# Fitting an antibody to a ribbon-helix-helix protein

The surface covered by this antibody Fv consisted of two helical stretches and the loop between them, with greasy side chains set among charged and polar ones. It belongs to a CopG family ribbon-helix-helix protein from a Candidatus Bathyarchaeota archaeon.

Target sequence: MEKVQVNLRIEKDLIEKVDMLVRQGFFKNRTEAFLVALNRLIKDCLKQFLRKKLDKIRQGTEKYPSPTDVIIKMHEEKE

Starting antibody: VH: QVQLVQSGAEVRKPGASVKVSCKASGDGFANYAYSWVRQAPGQGLEWMGSIFPLSGRAAYAQKFQGRVTITADESTSTAYMELSSLRSEDTAIYYCARLDPFLLAFDSWGKGTLVTVSS VL: DIQMTQSPSTLSASIGDRVTITCRASEGIGNNLAWYQQKPGKAPKLLIYKASTLYSGAPSRFSGSGSGTDFTLTISSLQPDDFATYYCQQTSRAPTTFGGGTKLEIK

Here is the predicted structure of the unmutated complex.
């Protein structure tokens, strides 16, 4: 996958907490911590979008799988 | 108030494996780390390893490296510990404990799972 | 690995006594030190985190102090419910490590 460099200025108090988690071994480095956080944000936004779309479909006519069911299946497939 | 519900007591013969589960009943399973701490009869607490579900990373005490595997399933809010090549010295109570990353402490503990290894 | 040395290993005390338990880290750990209480047949439970912060629901007679390498758990006036084993734990760096425990006995 093509990667793009991003530079950030982060409050000292916040990055010190990230560094603490890295020292404990929860993340390999700061970059991994940020990528996990970014992926989580995107996943949450997608979950809300799908819920909203499914609510509109249910008001109209047909029942579709809930956003939670779709997310669970995607999680299980990535095992 | 989170609860950590552990699987029941196990009896095994030397050389076998055991897998213990720990289900978290509260919200935010992935936002915590889950650790396994064992206690042999009359002994102190011994940290075995931890998993942080957000990254999927696990860390292990050197003593158990190669024999222990710690995993997490976010969809079921459950952490697992599997210990292989069991010896009689592995007879202990195995606790799961939840690490709050802002407290940097185990704020919740399961009730423990007794694993007995006898020939 | 950071070694945690806890003393004394056993302490006999009477109800009403002021009790002090110490814990020393082999390297500086800042304030990343927790104290746990464990009664026979029960899981440990958190009393104090970040060396001196009382965990929600822990009795106010418990206090913690120290930073760096030397830490103290104090019980200001010992109650019957306080006879237990106490463990310190460093959470500054992996692997996290526990002290050997202090058994507090009635006498």
């Amino acid at each position: 996958m093509e990667k793009v460099q991003v530079n950030l200025r982060i409050e000292k108090d916040l990055i010190e907490k990230v560094d603490m988690l890295v020292r404990q071994g929860f993340f390999k480095n700061r970059t991994e911590a940020f990528l996990v956080a970014l992926n989580r944000l995107i996943k949450d936004c997608l979950k809300q979008f799908l819920r909203k779309k499914l609510d509109k479909i249910r008001q109209g006519t047909e029942k579709y799988p809930s956003p939670t069911d779709v997310i669970i299946k995607m999680h299980e497939e990535k095992e | 108030q989170v609860q950590l519900v552990q699987s029941g007591a196990e009896v095994r013969k030397p050389g076998a494996s055991v897998k213990v589960s720990c289900k978290a009943s509260g919200d935010g399973f992935a936002n915590y780390a889950y650790s396994w701490v064992r206690q042999a009869p009359g002994q102190g607490l011994e940290w075995m390893g931890s998993i942080f579900p957000l990254s999927g990373r696990a860390a292990y005490a050197q003593k158990f490296q190669g024999r222990v595997t710690i995993t997490a399933d976010e969809s079921t809010s459950t952490a697992y510990m599997e210990l292989s090549s069991l010896r009689s010295e592995d007879t202990a109570i195995y606790y799961c404990a939840r690490l709050d990353p802002f407290l940097l402490a185990f704020d919740s503990w399961g009730k423990g799972t007794l694993v007995t290894v006898s020939s | 690995d950071i070694q945690m040395t806890q003393s004394p290993s056993t302490l006999s005390a009477s109800i009403g006594d002021r009790v002090t338990i110490t814990c020393r880290a082999s390297e500086g750990i800042g304030n990343n030190l927790a104290w746990y209480q464990q009664k026979p047949g029960k899981a440990p439970k958190l009393l104090i985190y970040k060396a001196s912060t009382l965990y929600s629901g822990a009795p106010s007679r418990f206090s913690g102090s120290g930073s760096g390498t030397d830490f103290t758990l104090t019980i200001s006036s010992l109650q019957p419910d306080d006879f237990a084993t106490y463990y310190c734990q460093q959470t500054s760096r992996a692997p996290t490590t526990f002290g050997g425990g202090t058994k507090l006995e009635i006498k």

All structures and binding effects described here were computed, and none was measured. The prefixes H: and L: mark the antibody's heavy and light chains, each numbered sequentially, and residues without a prefix belong to the target. Each mutant was made from, and compared with, the best design up to that point, called the incumbent.

At the start, CDR-H1 and CDR-H2 met the loop at F26, and CDR-H2 continued along the helix bearing E32, V36 and R40. CDR-H3 and CDR-L3 faced the other helix, from K17 to Q24.

1. The first mutant combined L:T91F and L:A94M in CDR-L3. The threonine had hydrogen-bonded to Q24 through its backbone, and the alanine had grazed R23. The pair scored level with the incumbent and was set aside. L:F91 retained the backbone bond, while L:M94 only brushed R23 and Q24, so the added bulk apparently found little to grip.

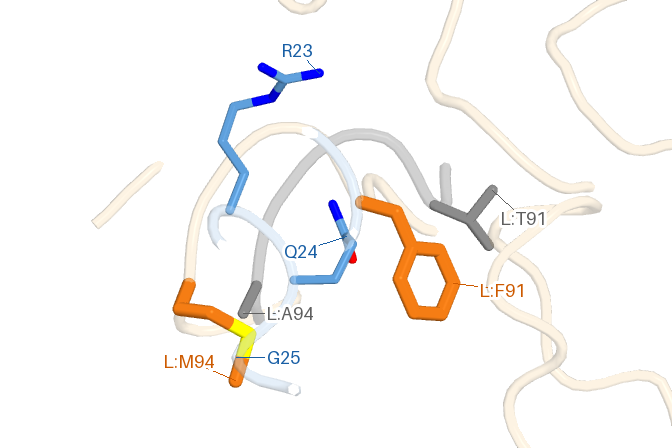
L:T91F and L:A94M near R23, Q24 and G25, with old side chains in gray, new ones in orange and target residues in blue. The close-ups each come from a single predicted structure, whose polar contacts are dashed; the text counts only contacts that most of the models share.

2. H:F102E put an acid in place of the CDR-H3 ring that rested on K17. Predicted binding hardly moved, and the phenylalanine stayed. The glutamate made only glancing contact with the lysine and formed no salt bridge. New contacts elsewhere, from H:R57 to F26 and from CDR-L3 to R23, may have offset the lost packing.

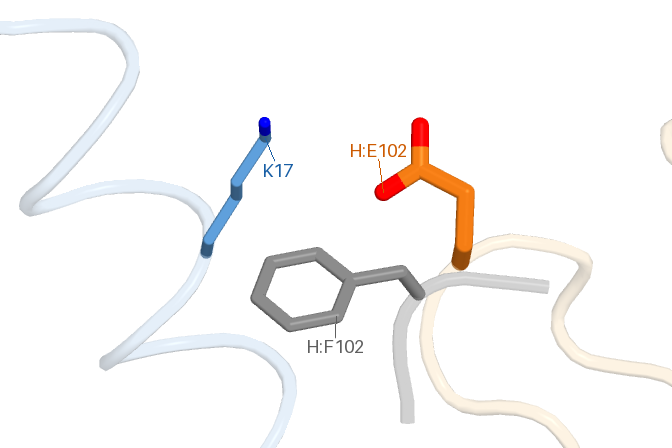
H:F102E beside K17.

3. L:T91N offered an amide at the position whose backbone bonded to Q24. This mutant tied with the incumbent and was not kept. The asparagine preserved the backbone bond and added a side-chain bond to Q24. Polar groups give up bonds to water when they pair, which may explain the lack of a net gain.

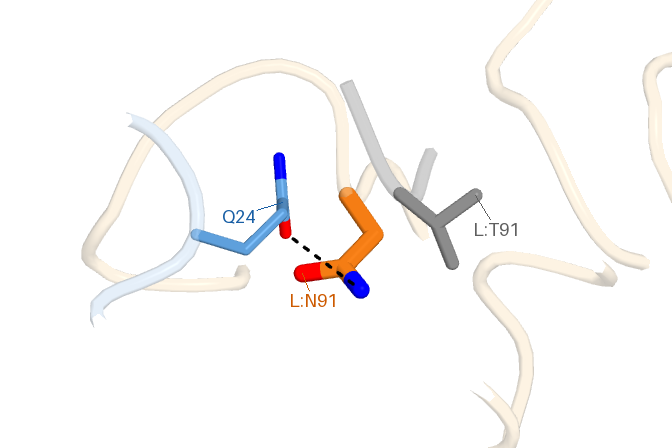
L:T91N beside Q24.

4. H:N31K lengthened a CDR-H1 residue that had no consistent contact with the target and gave it a positive charge. The prediction was essentially unchanged, so the incumbent stood. The lysine just reached F26, probably too lightly to matter, and the backbone of L:S92 picked up a bond to Q24.

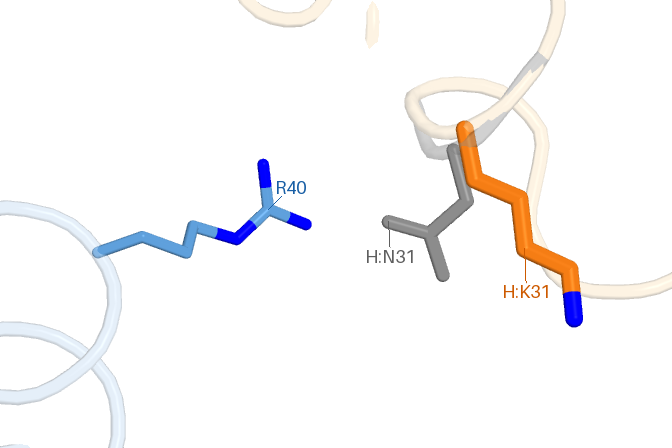
H:N31K, shown with R40.

5. H:N31M changed the same asparagine, this time alongside H:P101A, which removed a CDR-H3 proline lying against L21. Together they scored about the same as the incumbent, and neither was retained. The methionine skimmed F26, and the alanine settled on F26 instead of L21, plausibly an even trade of hydrophobic contacts.

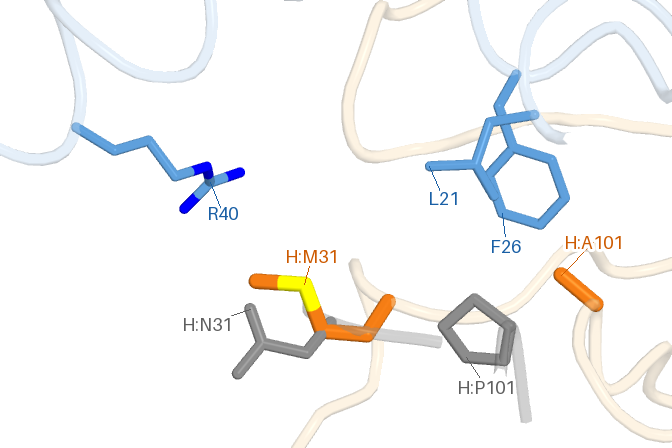
H:N31M and H:P101A with L21, F26 and R40.

6. H:A30Y and L:A94L enlarged alanines in CDR-H1 and CDR-L3 that had lightly touched R40 and R23, respectively. The result was a draw, leaving the incumbent in place. The tyrosine lay against R40, the leucine met Q24, and L:S92 bonded to Q24, but H:F102 came away from K17. Gains and losses may have cancelled.

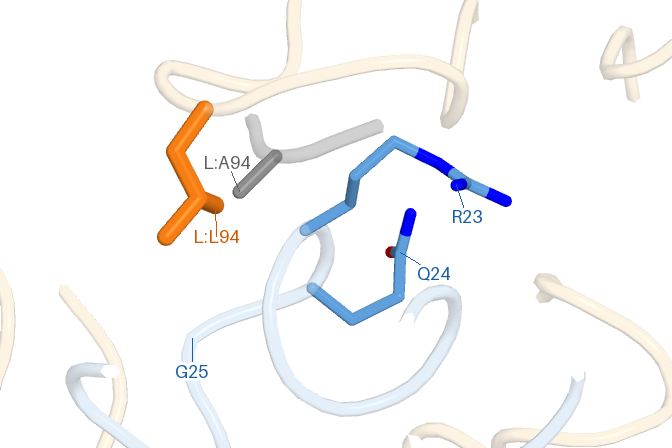
L:A94L near R23, Q24 and G25.

7. L:A94G stripped the methyl group from the alanine at the edge of R23. It was predicted to leave binding much as it was, and was dropped. Glycine made the same faint contact. With methionine and leucine also tolerated in their paired mutants, this side chain seemed to count for little.

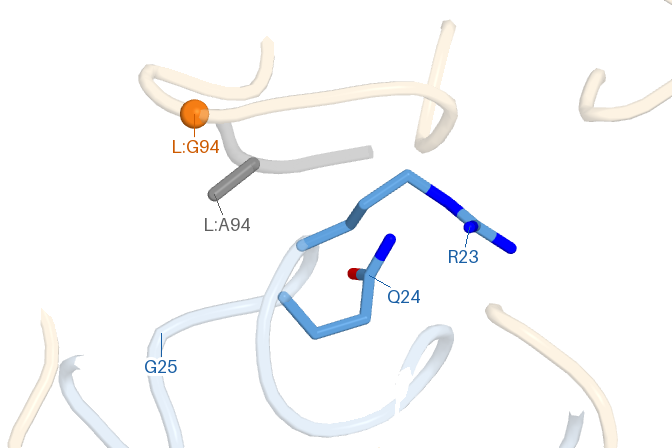
L:A94G near R23, Q24 and G25.

8. H:L54Y substituted an aromatic ring for the CDR-H2 leucine that sat on V36 and R40. The mutant scored above the incumbent and took its place. Tyrosine held both contacts, extended to F27 and A37, and hydrogen-bonded to R40 through its backbone. L:S92 also gained a backbone bond to Q24. The broad ring probably covered this largely hydrophobic patch more fully than leucine could.

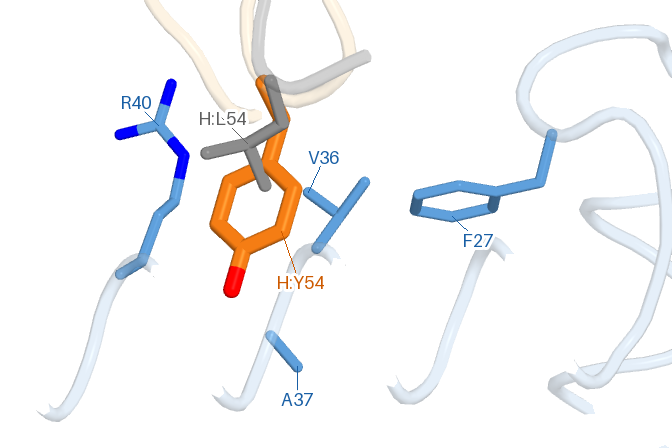
H:L54Y with F27, V36, A37 and R40.

9. H:P101V came together with L:S92W. In the incumbent, the proline touched L21 and F26, and the serine's backbone bonded to Q24. The combination was predicted to improve binding, and both replacements were carried forward. Valine kept the proline's partners, while tryptophan lay along R23 and made backbone bonds to both R23 and Q24. Nearby, L:R93 also met R23, H:L104 took over M20 from H:F102, and H:R57 reached F26. A ring against arginine's long side chain is a plausible source of the gain, but neither replacement was tested alone.

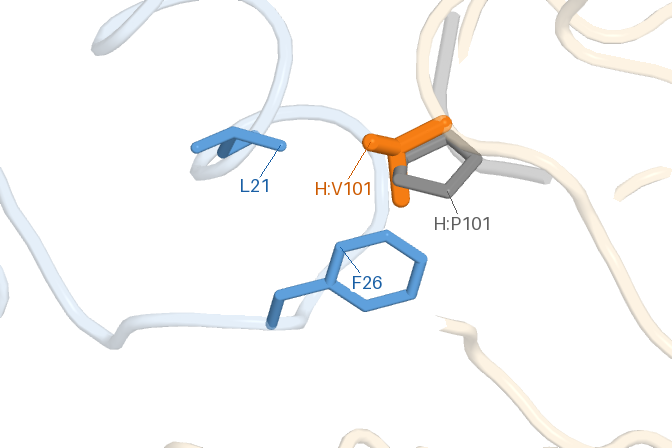
H:P101V with L21 and F26.

10. H:S50I and H:S55N replaced serines in CDR-H2. The former had been at the fringe of F26, while the latter bonded to the F26 backbone and nestled against F27. This mutant scored far below the incumbent and was discarded. Isoleucine pressed on F26, asparagine kept the bond but exchanged F27 for V36, and H:R57 lost K28. Larger side chains may have crowded the target's loop, although the cost could not be assigned to either one.

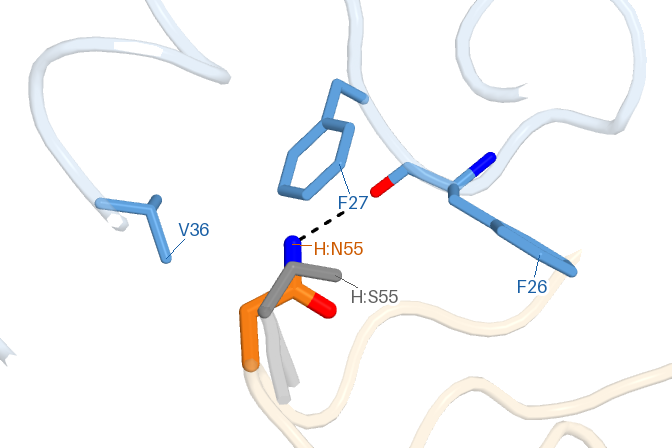
H:S55N with F26, F27 and V36.

11. L:T96Y placed a longer side chain at a CDR-L3 position where threonine had scarcely reached Q24. Binding was predicted to improve, making this the new incumbent. The tyrosine hydrogen-bonded to Q24, probably because its ring carried the hydroxyl across the gap. The wider interface shifted too: the H:P53 backbone bonded to R40, H:R57 moved its packing from F26 to E32, and H:F102 regained M20, while L:R93 and L:A94 lost contacts with R23. The new bond to Q24 may therefore have been only part of the benefit.

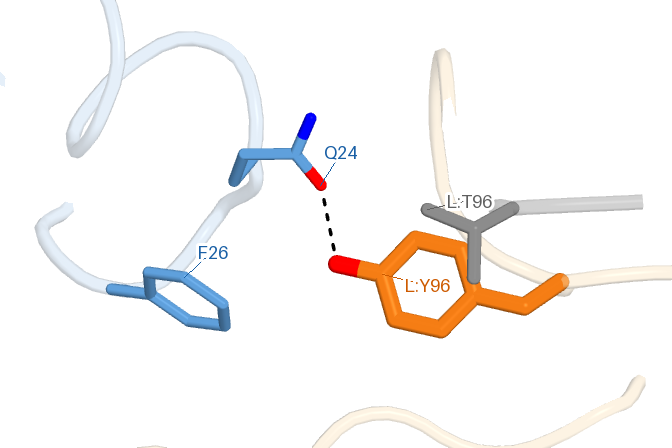
L:T96Y with Q24 and F26.

12. H:Y54R introduced a positive charge where tyrosine had spanned F27, V36, A37 and R40. It was predicted to impair binding severely, and tyrosine was kept. Arginine packed only against V36 and brought its charge close to R40, and the backbone bonds from positions H:53 and H:54 to R40 disappeared. Repulsion and lost coverage were the likely causes, consistent with the patch preferring tyrosine to both leucine and arginine.

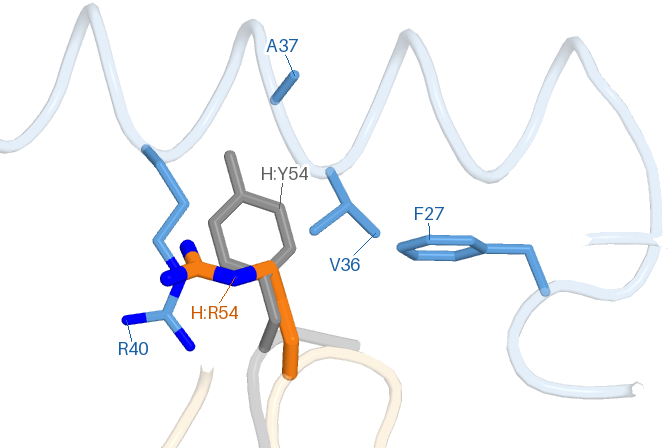
H:Y54R with F27, V36, A37 and R40.

13. H:L104P put proline in place of the CDR-H3 leucine that leaned on Q24. The mutant scored below the incumbent and went no further. Proline was left at the margin of Q24. Although L:Y96 gained a bond to that residue's backbone, L:W92 lost its bond to Q24, H:P53 lost its bond to R40, and H:R57 no longer packed against E32. A shorter side chain and a more constrained backbone may have unsettled the whole fit.

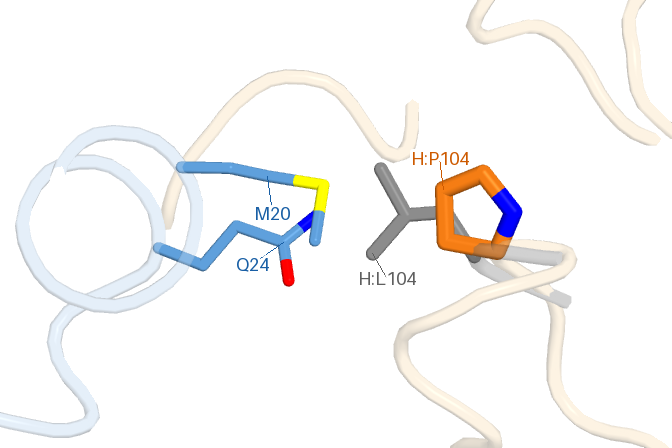
H:L104P with M20 and Q24.

14. L:W92F trimmed the ring that lay along R23, at the position whose backbone bonded to R23 and Q24. No real change in binding was predicted, so tryptophan remained. Phenylalanine reproduced all of these contacts, suggesting that the smaller aromatic ring was sufficient.

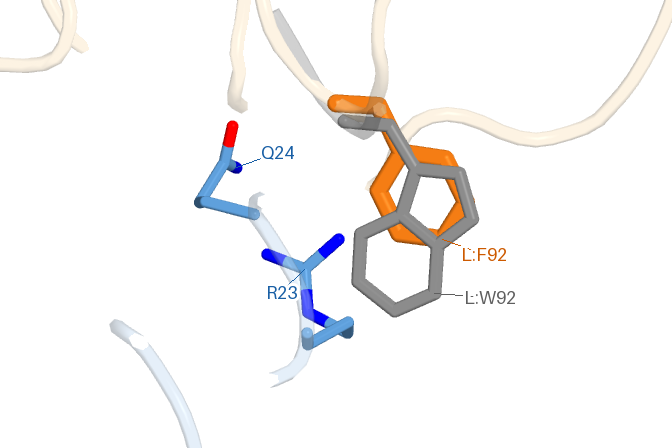
L:W92F with R23 and Q24.

15. H:F52L exchanged the CDR-H2 ring resting on F26 and F27 for a branched aliphatic side chain. The replacement was predicted to impair binding and was rejected. Leucine still touched both phenylalanines, but the H:P53 bond to R40 and the packing of H:R57 against E32 were lost. The ring may have fitted its aromatic partners more closely and helped hold the rest of CDR-H2 in position.

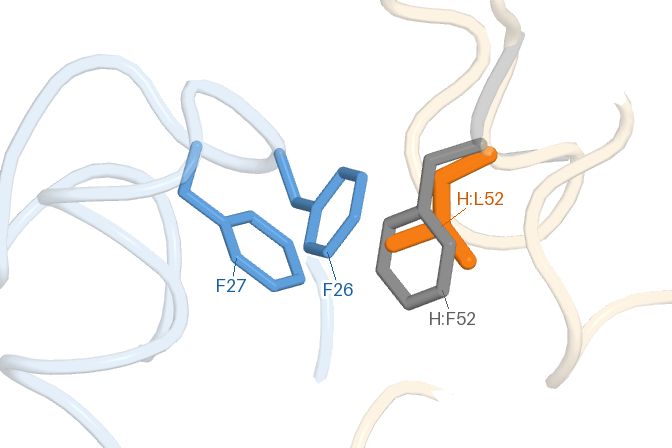
H:F52L with F26 and F27.

The best design overall was mutant 11, carrying H:L54Y, H:P101V, L:S92W and L:T96Y. It scored far above the starting antibody, though its modelled interface was only moderately confident.

Final antibody: VH: QVQLVQSGAEVRKPGASVKVSCKASGDGFANYAYSWVRQAPGQGLEWMGSIFPYSGRAAYAQKFQGRVTITADESTSTAYMELSSLRSEDTAIYYCARLDVFLLAFDSWGKGTLVTVSS VL: DIQMTQSPSTLSASIGDRVTITCRASEGIGNNLAWYQQKPGKAPKLLIYKASTLYSGAPSRFSGSGSGTDFTLTISSLQPDDFATYYCQQTWRAPYTFGGGTKLEIK

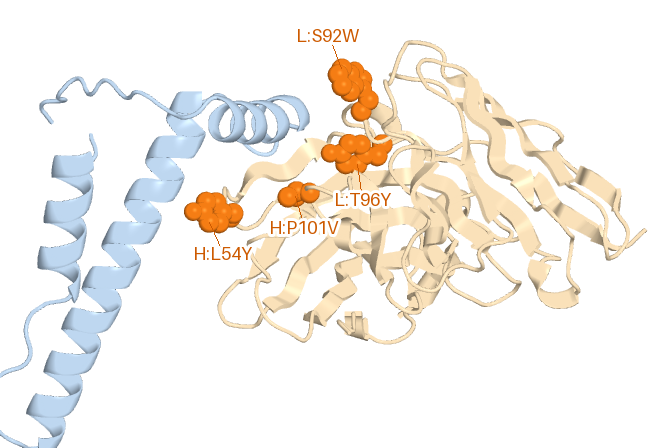
The final complex, with the target in pale blue, the antibody in pale orange and side chains that differ from the start as orange spheres.

For this target, the predictions favored a hydrophobic cradle around F26 and F27, built from H:A33, H:L99, H:V101 and an aromatic H:F52, with tyrosine at H:54 extending across V36, A37 and R40. Salt bridges from H:R57 to E32 and from framework H:E74 to R40 flanked this core in both the starting and final designs, though neither residue was varied. On the other helix, they favored leucine at H:104 against Q24 and tyrosine at L:96 to hydrogen-bond with it, while either tryptophan or phenylalanine served at L:92 beside R23.

The replacements tried at H:30, H:31, H:102, L:91 and L:94 made little difference. The predictions argued against arginine at H:54 next to R40, proline at H:104, leucine at H:52, and enlarging the serines at H:50 and H:55 together.